# Swapping residues in a minibinder against an EthD-family protein

The target is the ethyl tert-butyl ether degradation protein EthD from Spongiibacteraceae; the sequence shown may be one domain of it. The binder is a designed minibinder of 82 residues.

Target sequence: MIKVSLMYPYSPDGKFDHEYYKNRHLPLIQEKMGRSCLKYTIDRGVCGDAPNTNPLYIACCHIYSDSIESFYAGFGPRRREIIADVIHYTNISPQMQISDVV

Starting binder sequence: SEAKRLAREEIEIQKEKLEKYGVDLSEIFKKYPDSQIESALNEIEVDVRRKYEVLGKVTEEELEYMLDAVDELFEAFYIIHQ

The two are predicted to dock like this:
Amino acid sequence: MIKVSLMYPYSPDGKFDHEYYKNRHLPLIQEKMGRSCLKYTIDRGVCGDAPNTNPLYIACCHIYSDSIESFYAGFGPRRREIIADVIHYTNISPQMQISDVV
Amino acid sequence: SEAKRLAREEIEIQKEKLEKYGVDLSEIFKKYPDSQIESALNEIEVDVRRKYEVLGKVTEEELEYMLDAVDELFEAFYIIHQ
Repeated sequence: MIKVSLMYPYSPDGKFDHEYYKNRHLPLIQEKMGRSCLKYTIDRGVCGDAPNTNPLYIACCHIYSDSIESFYAGFGPRRREIIADVIHYTNISPQMQISDVV
Repeated sequence: SEAKRLAREEIEIQKEKLEKYGVDLSEIFKKYPDSQIESALNEIEVDVRRKYEVLGKVTEEELEYMLDAVDELFEAFYIIHQ
């Protein structure tokens, strides 16, 4: 099993609609990817490594798939529909990483 | 190879088209290492759509023109990485 992580860096000028991300964007991803999306999780950034500090990421999501091939088989054909929705919740560019779940 | 050389030329052509409309491809590609080309191309598409839907800076015809340029970039990078 792998996970695809999208992590939105915190910035003073960054805008992020957490309600839309949770209630519209991630459900859209799950709908479009179908069986290739086993599950997803969503994080709202709280702080860095110390209290009362800004988080490194204002928001993250993790999309779980059986394999990298399974992820792209689900995401690739629906990429344009999913990417078209990004402007509705953020002006922040995410950092992306694919990891093995060990 | 000849196909990869032509693909690199195609990338430059499409970059110029997008930069004419204020898409900063140099800044976007600086953020993403070569292993994250797809993420860079997706960010370009988001920027193009923002110019149309959020900023109102381009027409629907200009949007389609720029989205066609993004499609050519995806195709060209696919050829280069074969």

## The site

The binder meets a target helix carrying Tyr72, Arg79, Arg80, Ile83, Ala84, Val86, Ile87 and His88. Around it lie the loop residues Thr90, Asn91, Ser93 and Pro94, and the strand residues Leu6, Tyr8 and Met96. The surface is therefore mixed: two positive arginines beside a greasy stretch, with polar loop positions at the edge.

In the starting design, binder helix 3 does most of the work. Asn42 hydrogen-bonds to target Arg79, Glu43 to Ser93, and Glu45 forms salt bridges with Arg79 and Arg80. Val46 sits against Val86, while Arg49, Arg50, Glu53 and Val54 gather around Ile87. From helix 4, Asp71 pairs with Arg80 and Phe74 lies on Arg79. Loop residues Tyr32 and Gln36 hydrogen-bond to the backbone of Pro94 and Met96.

All structures and outcomes here come from computed interface predictions; nothing has been measured in the laboratory. Each variant is built from the current lead and compared with it, and a swap is kept only if the variant comes out ahead.

## Phe74→Arg

Phe74, on binder helix 4, rests against target Arg79. What does an arginine do there? The variant comes out behind in the prediction, and the lead stays as it is. Phe74 offers Arg79 a flat, uncharged surface; the replacement has no reliably modelled placement. A likely reason is charge, since the swap puts a second positive group beside Arg79.

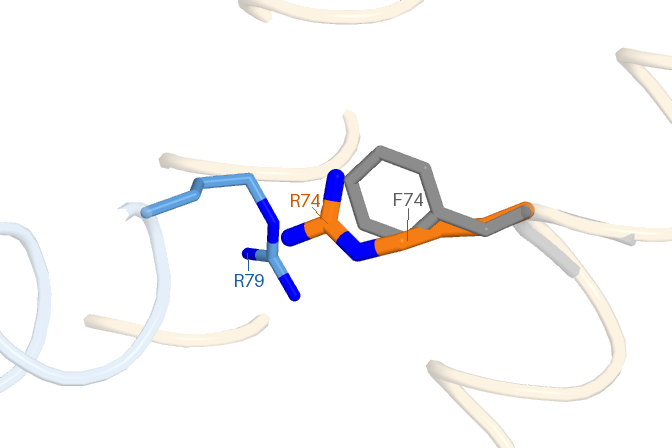
Phe74→Arg laid onto the earlier design's pose, with the old side chain in gray, the new one in orange and target Arg79 in blue. Each close-up shows one of several predicted models, with close polar atoms joined by dashes; the text counts only contacts that most of the models share.

## Arg50→Val

Arg50 is on helix 3, near the target loop that follows Ile87. Can a short, greasy side chain replace it? Predicted affinity decreases, so Arg50 stays. It packs against Ile87 and Asn91 and hydrogen-bonds to the backbone of Thr90. Valine's side chain cannot form that hydrogen bond and is much shorter, which probably accounts for the loss, although the variant's own pose is uncertain.

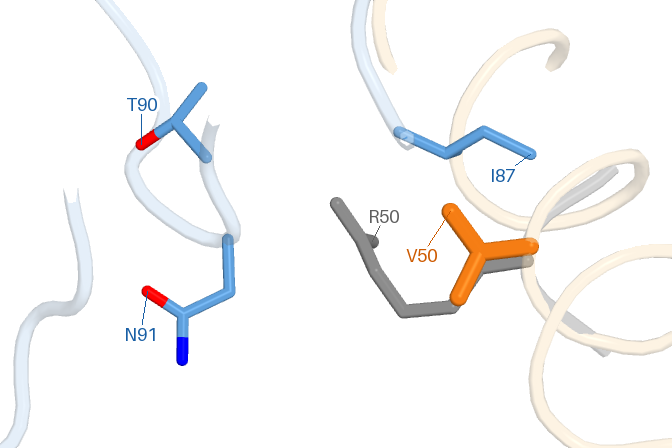
Arg50→Val laid onto the earlier design's pose, near target Ile87, Thr90 and Asn91.

## Asp71→Tyr

On helix 4, Asp71 faces the target's arginines. How does a tyrosine fare in its place? The modelled interaction gets weaker, and the swap is dropped. Asp71 forms a salt bridge with Arg80. Tyrosine is larger and carries no negative charge, so losing that pairing is the simplest explanation. No trustworthy pose shows what the new ring would touch.

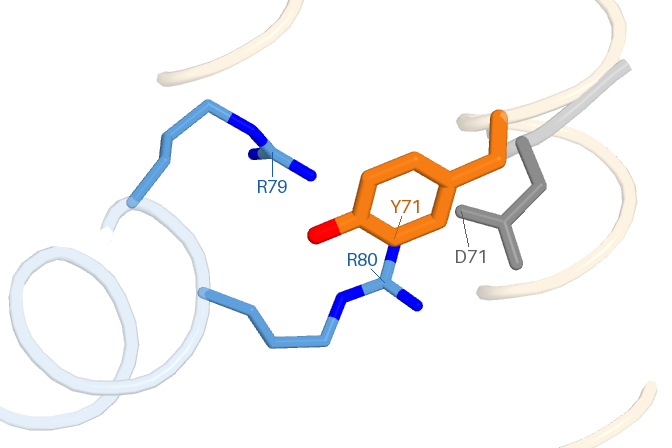
Asp71→Tyr laid onto the earlier design's pose, with target Arg79 and Arg80.

## Val54→Ala

Val54 lies further along helix 3, against target Ile87. Is a smaller side chain enough? The variant falls behind the current lead, which keeps its valine. Alanine is just as nonpolar but has less surface to offer Ile87, so reduced packing is a reasonable inference. The prediction does not place the variant firmly enough to confirm it.

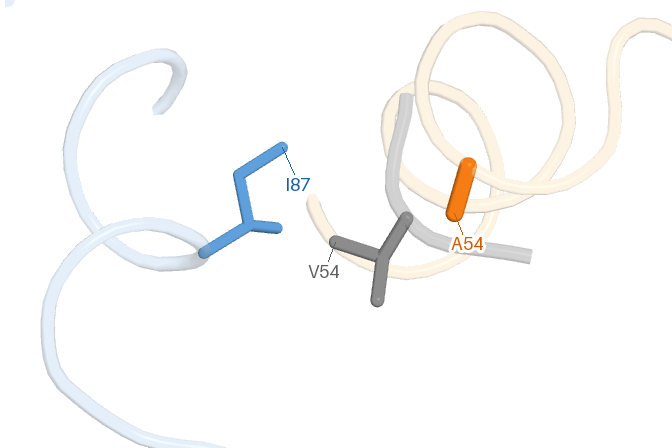
Val54→Ala beside target Ile87.

## Glu43→Leu

Glu43 sits near the start of the contacting stretch of helix 3, opposite target Ser93. What if it becomes leucine, similar in size but nonpolar? Predicted affinity goes down, and Glu43 remains. The glutamate hydrogen-bonds to Ser93, which leucine's side chain cannot do. That missing bond may explain the result, though the variant's pose is not dependable.

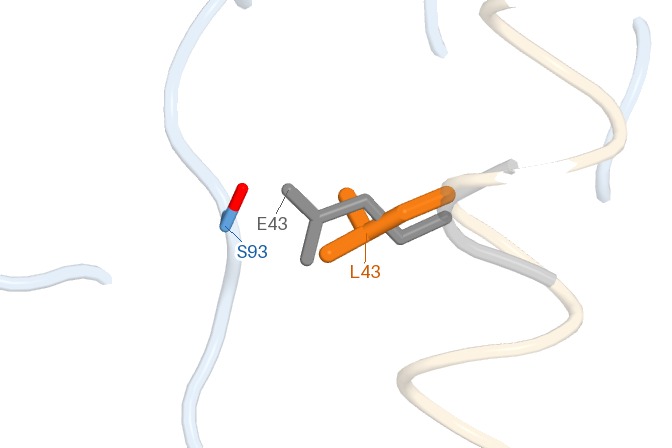
Glu43→Leu beside target Ser93.

## Glu45→Trp and Phe74→Tyr

Here two swaps arrive together, one on helix 3 and one on helix 4, both near target Arg79. Does the pair help? It comes out behind, and neither swap is kept. Glu45 has salt bridges with Arg79 and Arg80 and packs on Ile83; Phe74 packs on Arg79. Tryptophan removes a negative charge facing two positive ones, a plausible cost. Still, the test cannot divide the blame between the swaps, and neither new side chain is placed with confidence.

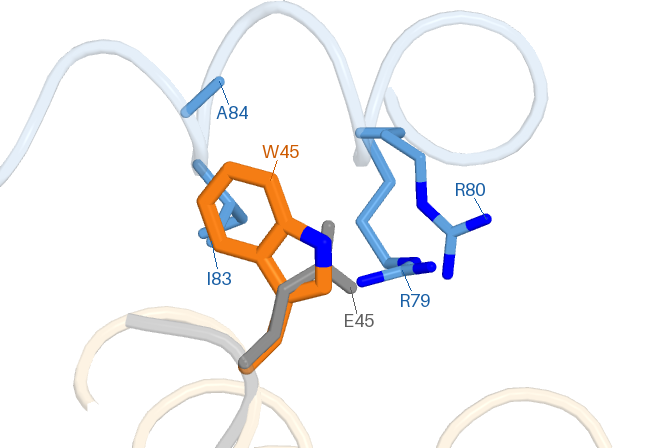
Glu45→Trp laid onto the earlier design's pose, with target Arg79, Arg80, Ile83 and Ala84.

## Asn42→Tyr

Asn42, on helix 3, hydrogen-bonds to target Arg79 and packs on both Arg79 and Ile83. Would a large aromatic side chain with a hydroxyl group do better? In this background the prediction says no: the variant ranks lower, and asparagine stays. The model gives no settled view of Tyr42, so the contacts leave the reason open.

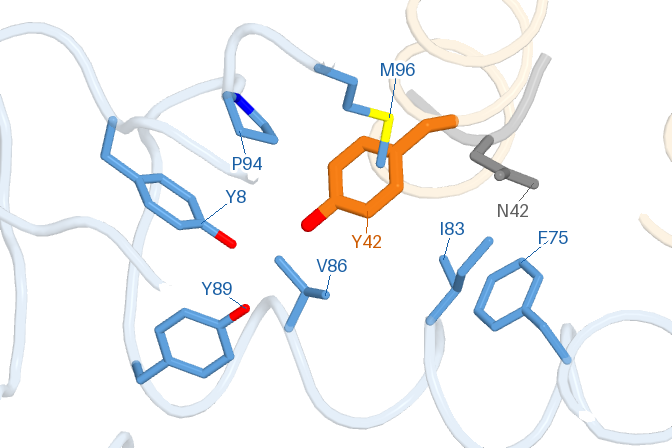
Asn42→Tyr with target Tyr8, Phe75, Ile83, Val86, Tyr89, Pro94 and Met96.

## Glu38→Ile

At the beginning of helix 3, Glu38 makes only marginal contact with target Tyr72. What does a greasy isoleucine change? Overall, almost nothing: the variant ranks level with the lead and is not carried forward. Locally, much shifts. Ile38 packs on Tyr72 and Met96, and helix 4 gains contacts with Arg80: salt bridges from Glu64 and Asp68, and a hydrogen bond from the backbone of Leu67. Against that, Asn42 loses its hydrogen bond to Arg79 and Glu45 its salt bridge with Arg80, while Arg49 no longer crowds Arg80. The gains and losses may roughly cancel.

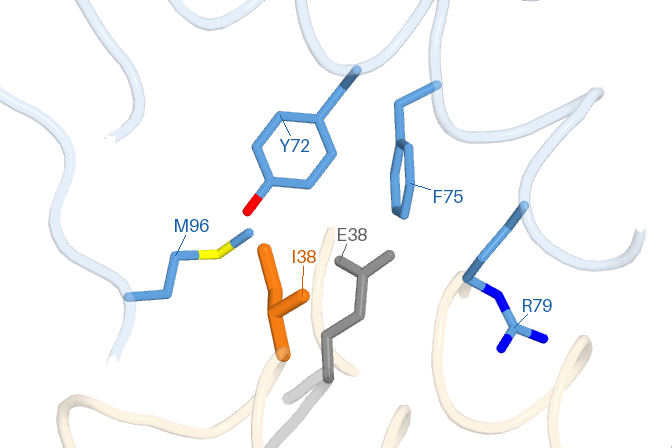
Glu38→Ile with target Tyr72, Phe75, Arg79 and Met96.

## Lys31→Tyr

Lys31, on helix 2, just grazes target Ser93. Does an aromatic residue find more to hold? The predicted interaction is essentially unchanged, and lysine stays in the lead. Tyr31 makes no lasting contact with the target. Since the original residue contributes little contact either, a flat result is unsurprising.

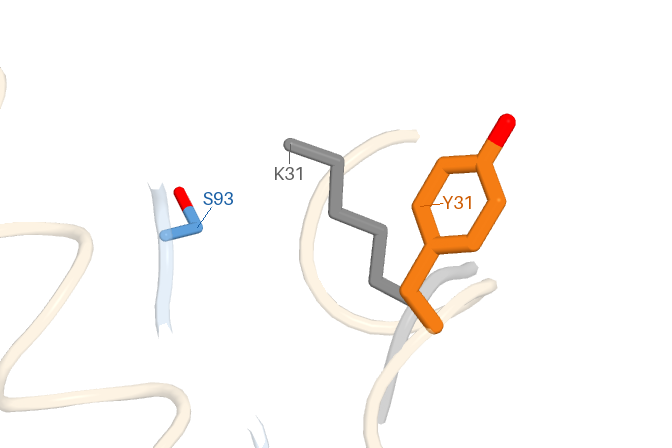
Lys31→Tyr near target Ser93.

## Gln36→Val

In the loop before helix 3, Gln36 reaches the target strand at Met96. Can valine take over? The variant does worse in the prediction, so glutamine is retained. Gln36's side chain hydrogen-bonds to the backbone of Met96, and valine's side chain has no polar group to replace that bond. This probably matters, though the new pose is too uncertain to show what else changes.

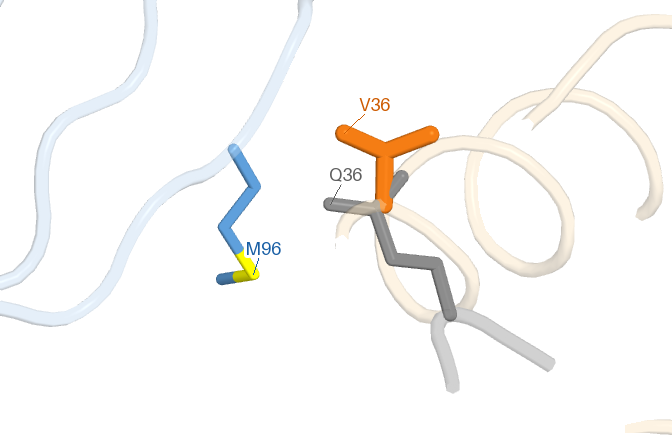
Gln36→Val near target Met96.

## Arg49→Asn

Arg49, on helix 3, packs on target Ala84 and Ile87, but its positive charge lies close to that of Arg80. What follows from a shorter, neutral asparagine? Predicted affinity increases, and Arg49→Asn enters the current lead. Asn49 still packs on Ala84 and Ile87, and the like-charge contact is gone. Asp71 adds a salt bridge with Arg79, while Asn42 loses its hydrogen bond to that residue. Relief from repulsion is the likeliest reason for the gain.

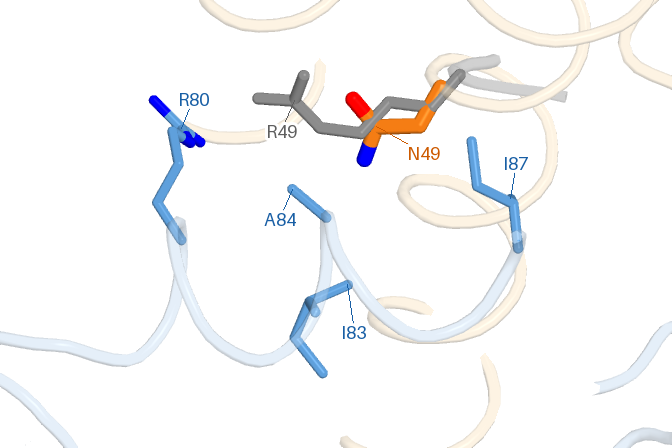
Arg49→Asn with target Arg80, Ile83, Ala84 and Ile87.

## Asp34→Pro

Asp34 is a loop residue with no steady contact to the target. Can a proline matter there? It can: the variant moves ahead in the prediction, and Asp34→Pro joins Asn49 in the lead. Pro34 touches nothing on the target either. The one recorded change is elsewhere, where Asn42 regains its hydrogen bond to Arg79. Proline restricts the backbone, so a steadier loop is possible, but the contacts do not establish it.

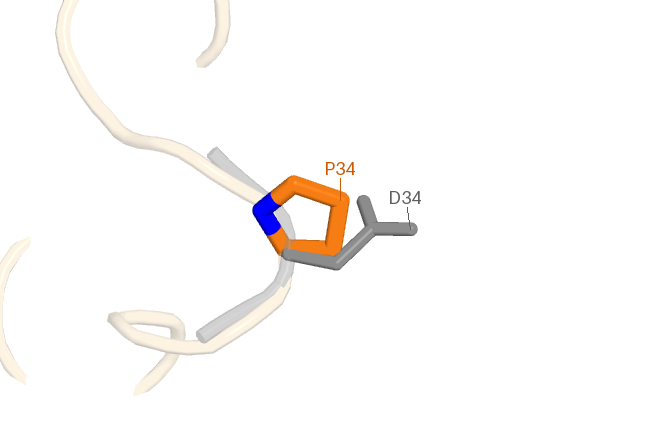
Asp34→Pro in the binder loop, with no target residue close enough to be drawn.

## Gln36→Tyr

Gln36 comes up again, now in a lead where it only lightly touches target Met96. Does a bulky aromatic suit the spot? The variant drops far behind, and glutamine stays once more. Tyr36 has no dependable modelled position. Valine also ranked lower here, so neither a small greasy side chain nor a large aromatic one replaces glutamine. Size may be the problem for tyrosine, but the slight contact in the lead does not explain so large a fall.

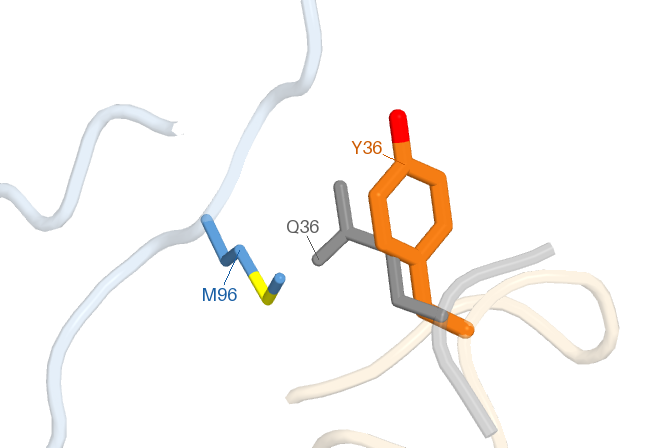
Gln36→Tyr laid onto the earlier design's pose, near target Met96.

## Asn42→Phe

Position 42 also returns, in a lead that now carries Asn49 and Pro34. What does phenylalanine do where asparagine hydrogen-bonds to Arg79 and packs on Ile83? The modelled interaction gets stronger, and Asn42→Phe is carried forward. Phe42 keeps Ile83 and adds Val86, Pro94 and Met96, a good match of greasy ring to greasy surface.

Other contacts rearrange. Glu53 packs on His88, and Glu64 and Asp68 form salt bridges with Arg80; Glu38 loses its contacts with Tyr72, and Glu45 its salt bridge with Arg80. Tyrosine ranked lower here, but in an earlier background, so the two results do not isolate the effect of its hydroxyl.

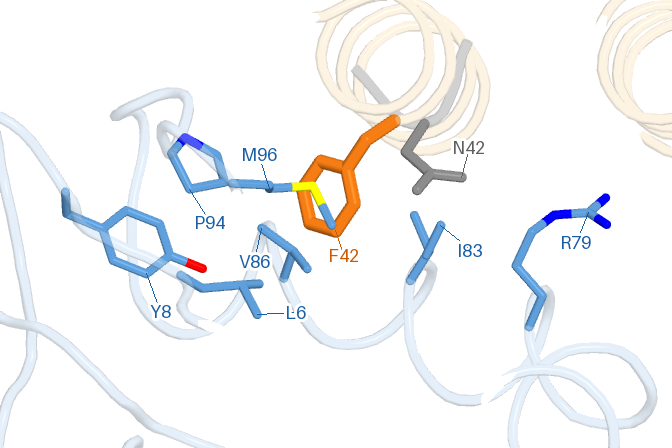
Asn42→Phe with target Leu6, Tyr8, Arg79, Ile83, Val86, Pro94 and Met96.

## Asp71→Phe

In the current lead, Asp71 bridges to both Arg79 and Arg80. What if a phenylalanine stands there? Predicted affinity falls sharply, and the aspartate is kept. Phe71 has only faint contact with Arg80, and both salt bridges are gone. Tyrosine also ranked lower at this position. Both swaps remove the negative charge, which is the most economical explanation for both results.

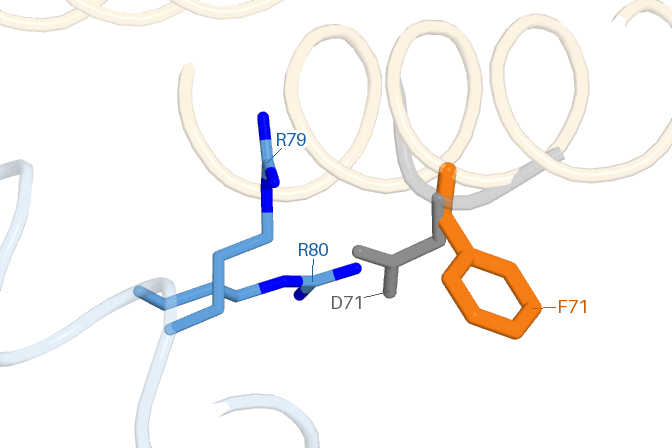
Asp71→Phe with target Arg79 and Arg80.

## Glu43→Ser

Serine is polar, as glutamate is, but shorter and uncharged. Can it serve at position 43? The variant lands far behind the lead, and Glu43 stays. The hydrogen bond to target Ser93 disappears, leaving only a slight touch, and Glu53 loses both its hydrogen bond to His88 and its packing there. With leucine also ranked lower, polarity alone does not seem to be enough; serine may simply be too short.

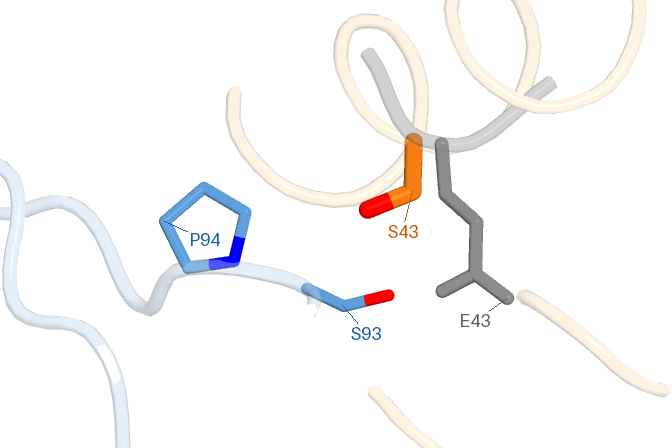
Glu43→Ser with target Ser93 and Pro94.

## Asp68→Phe and Phe74→Tyr

Two helix 4 positions change at once: Asp68, which forms a salt bridge with target Arg80, and Phe74, which packs on Arg79. How does the pair fare? Much worse than the lead, so both original residues remain. Losing the negative charge at 68 is a plausible cause. Phe74→Tyr has now appeared in two losing pairs but never alone, so its own effect is unknown. Neither new side chain has a reliable pose.

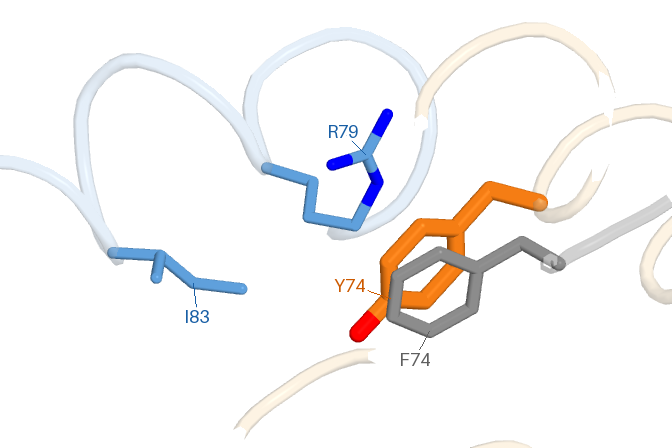
Phe74→Tyr with target Arg79 and Ile83.

## Tyr32→Leu and Arg50→Lys

This pair joins a loop swap to a helix 3 swap that preserves positive charge. Is charge at position 50 enough? The combination comes out far behind, and neither swap is adopted. In the lead, Tyr32 only skims Ser93 and Arg50 only skims Ile87, so the contacts do not account for the size of the drop. The new side chains are not confidently placed, and the two effects cannot be separated.

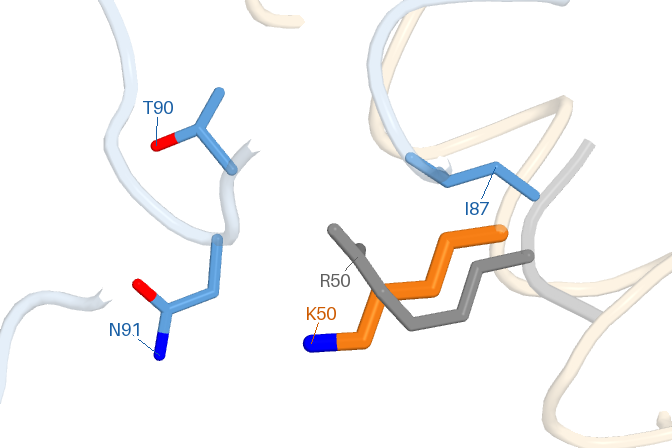
Arg50→Lys with target Ile87, Thr90 and Asn91.

## Gln14→Met and Lys57→Leu

Gln14 is on helix 1 and Lys57 in a loop, neither in steady contact with the target. Can two greasy replacements there alter the outcome? The variant comes out ahead, and both swaps enter the lead. Met14 and Leu57 do not touch the target either, and the only listed contact change is a loss, Glu53's packing on His88. The interface therefore does not explain the gain, and the credit cannot be assigned to either swap.

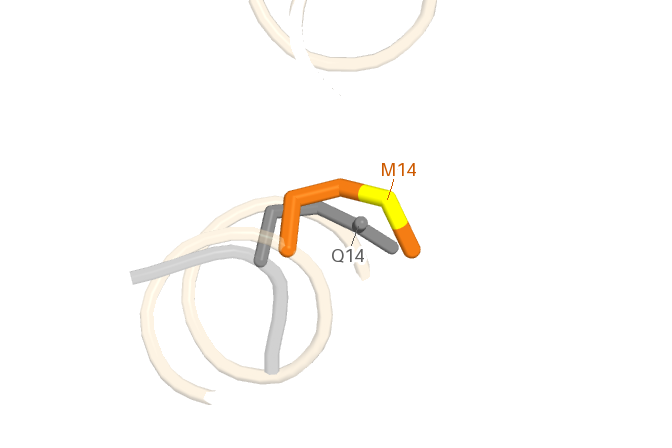
Gln14→Met on binder helix 1, with no target residue close enough to be drawn.

## The final design

The last lead is the best design overall. It carries Gln14→Met, Asp34→Pro, Asn42→Phe, Arg49→Asn and Lys57→Leu, and its predicted affinity is far better than that of the start.

Final binder sequence: SEAKRLAREEIEIMKEKLEKYGVDLSEIFKKYPPSQIESALFEIEVDVNRKYEVLGLVTEEELEYMLDAVDELFEAFYIIHQ

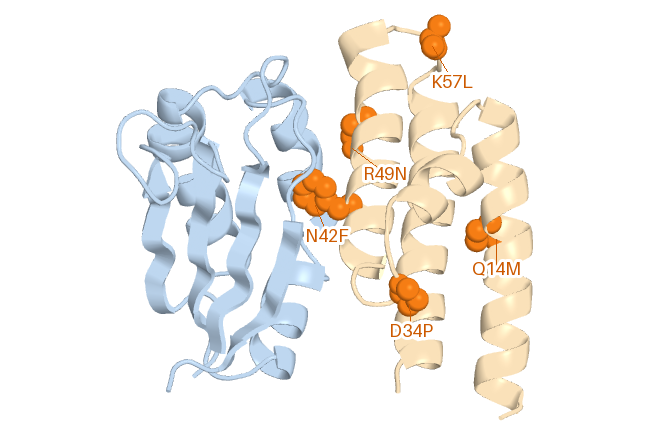
The whole final complex, with the target in pale blue, the binder in pale orange and the side chains that differ from the start as orange spheres.

## What this target wants from a binder

The predictions favor a binder that treats the site as two neighboring surfaces. The greasy one, formed by target Ile83, Val86, Pro94 and Met96, favors phenylalanine at binder position 42. Nearby, Val46 packs on Val86 and Val54 on Ile87; trimming Val54 to alanine ranks lower, while Val46 is untested.

The charged surface, Arg79 and Arg80, favors acids. Asp71 has the clearest support, since both aromatic replacements rank lower. Glu45 and Asp68 fit the same pattern, but each was replaced only alongside Phe74→Tyr. Glu64 also pairs with Arg80 in the final model, untested. Added positive charge is best avoided here: arginine at 74 ranks lower, and removing it at 49 ranks higher. Phe74 itself suits Arg79, with tyrosine unresolved.

At the polar edge, the predictions favor glutamate at 43, long enough to reach Ser93, and glutamine at 36. Arginine at 50 is preferred to valine; lysine remains uncertain because it was tried only with Tyr32→Leu. Positions 31 and 38 appear tolerant of the single swaps tried. Finally, positions away from the interface deserve attention too: Pro34 and the Met14 and Leu57 pair rank higher without touching the target, for reasons the contacts do not reveal.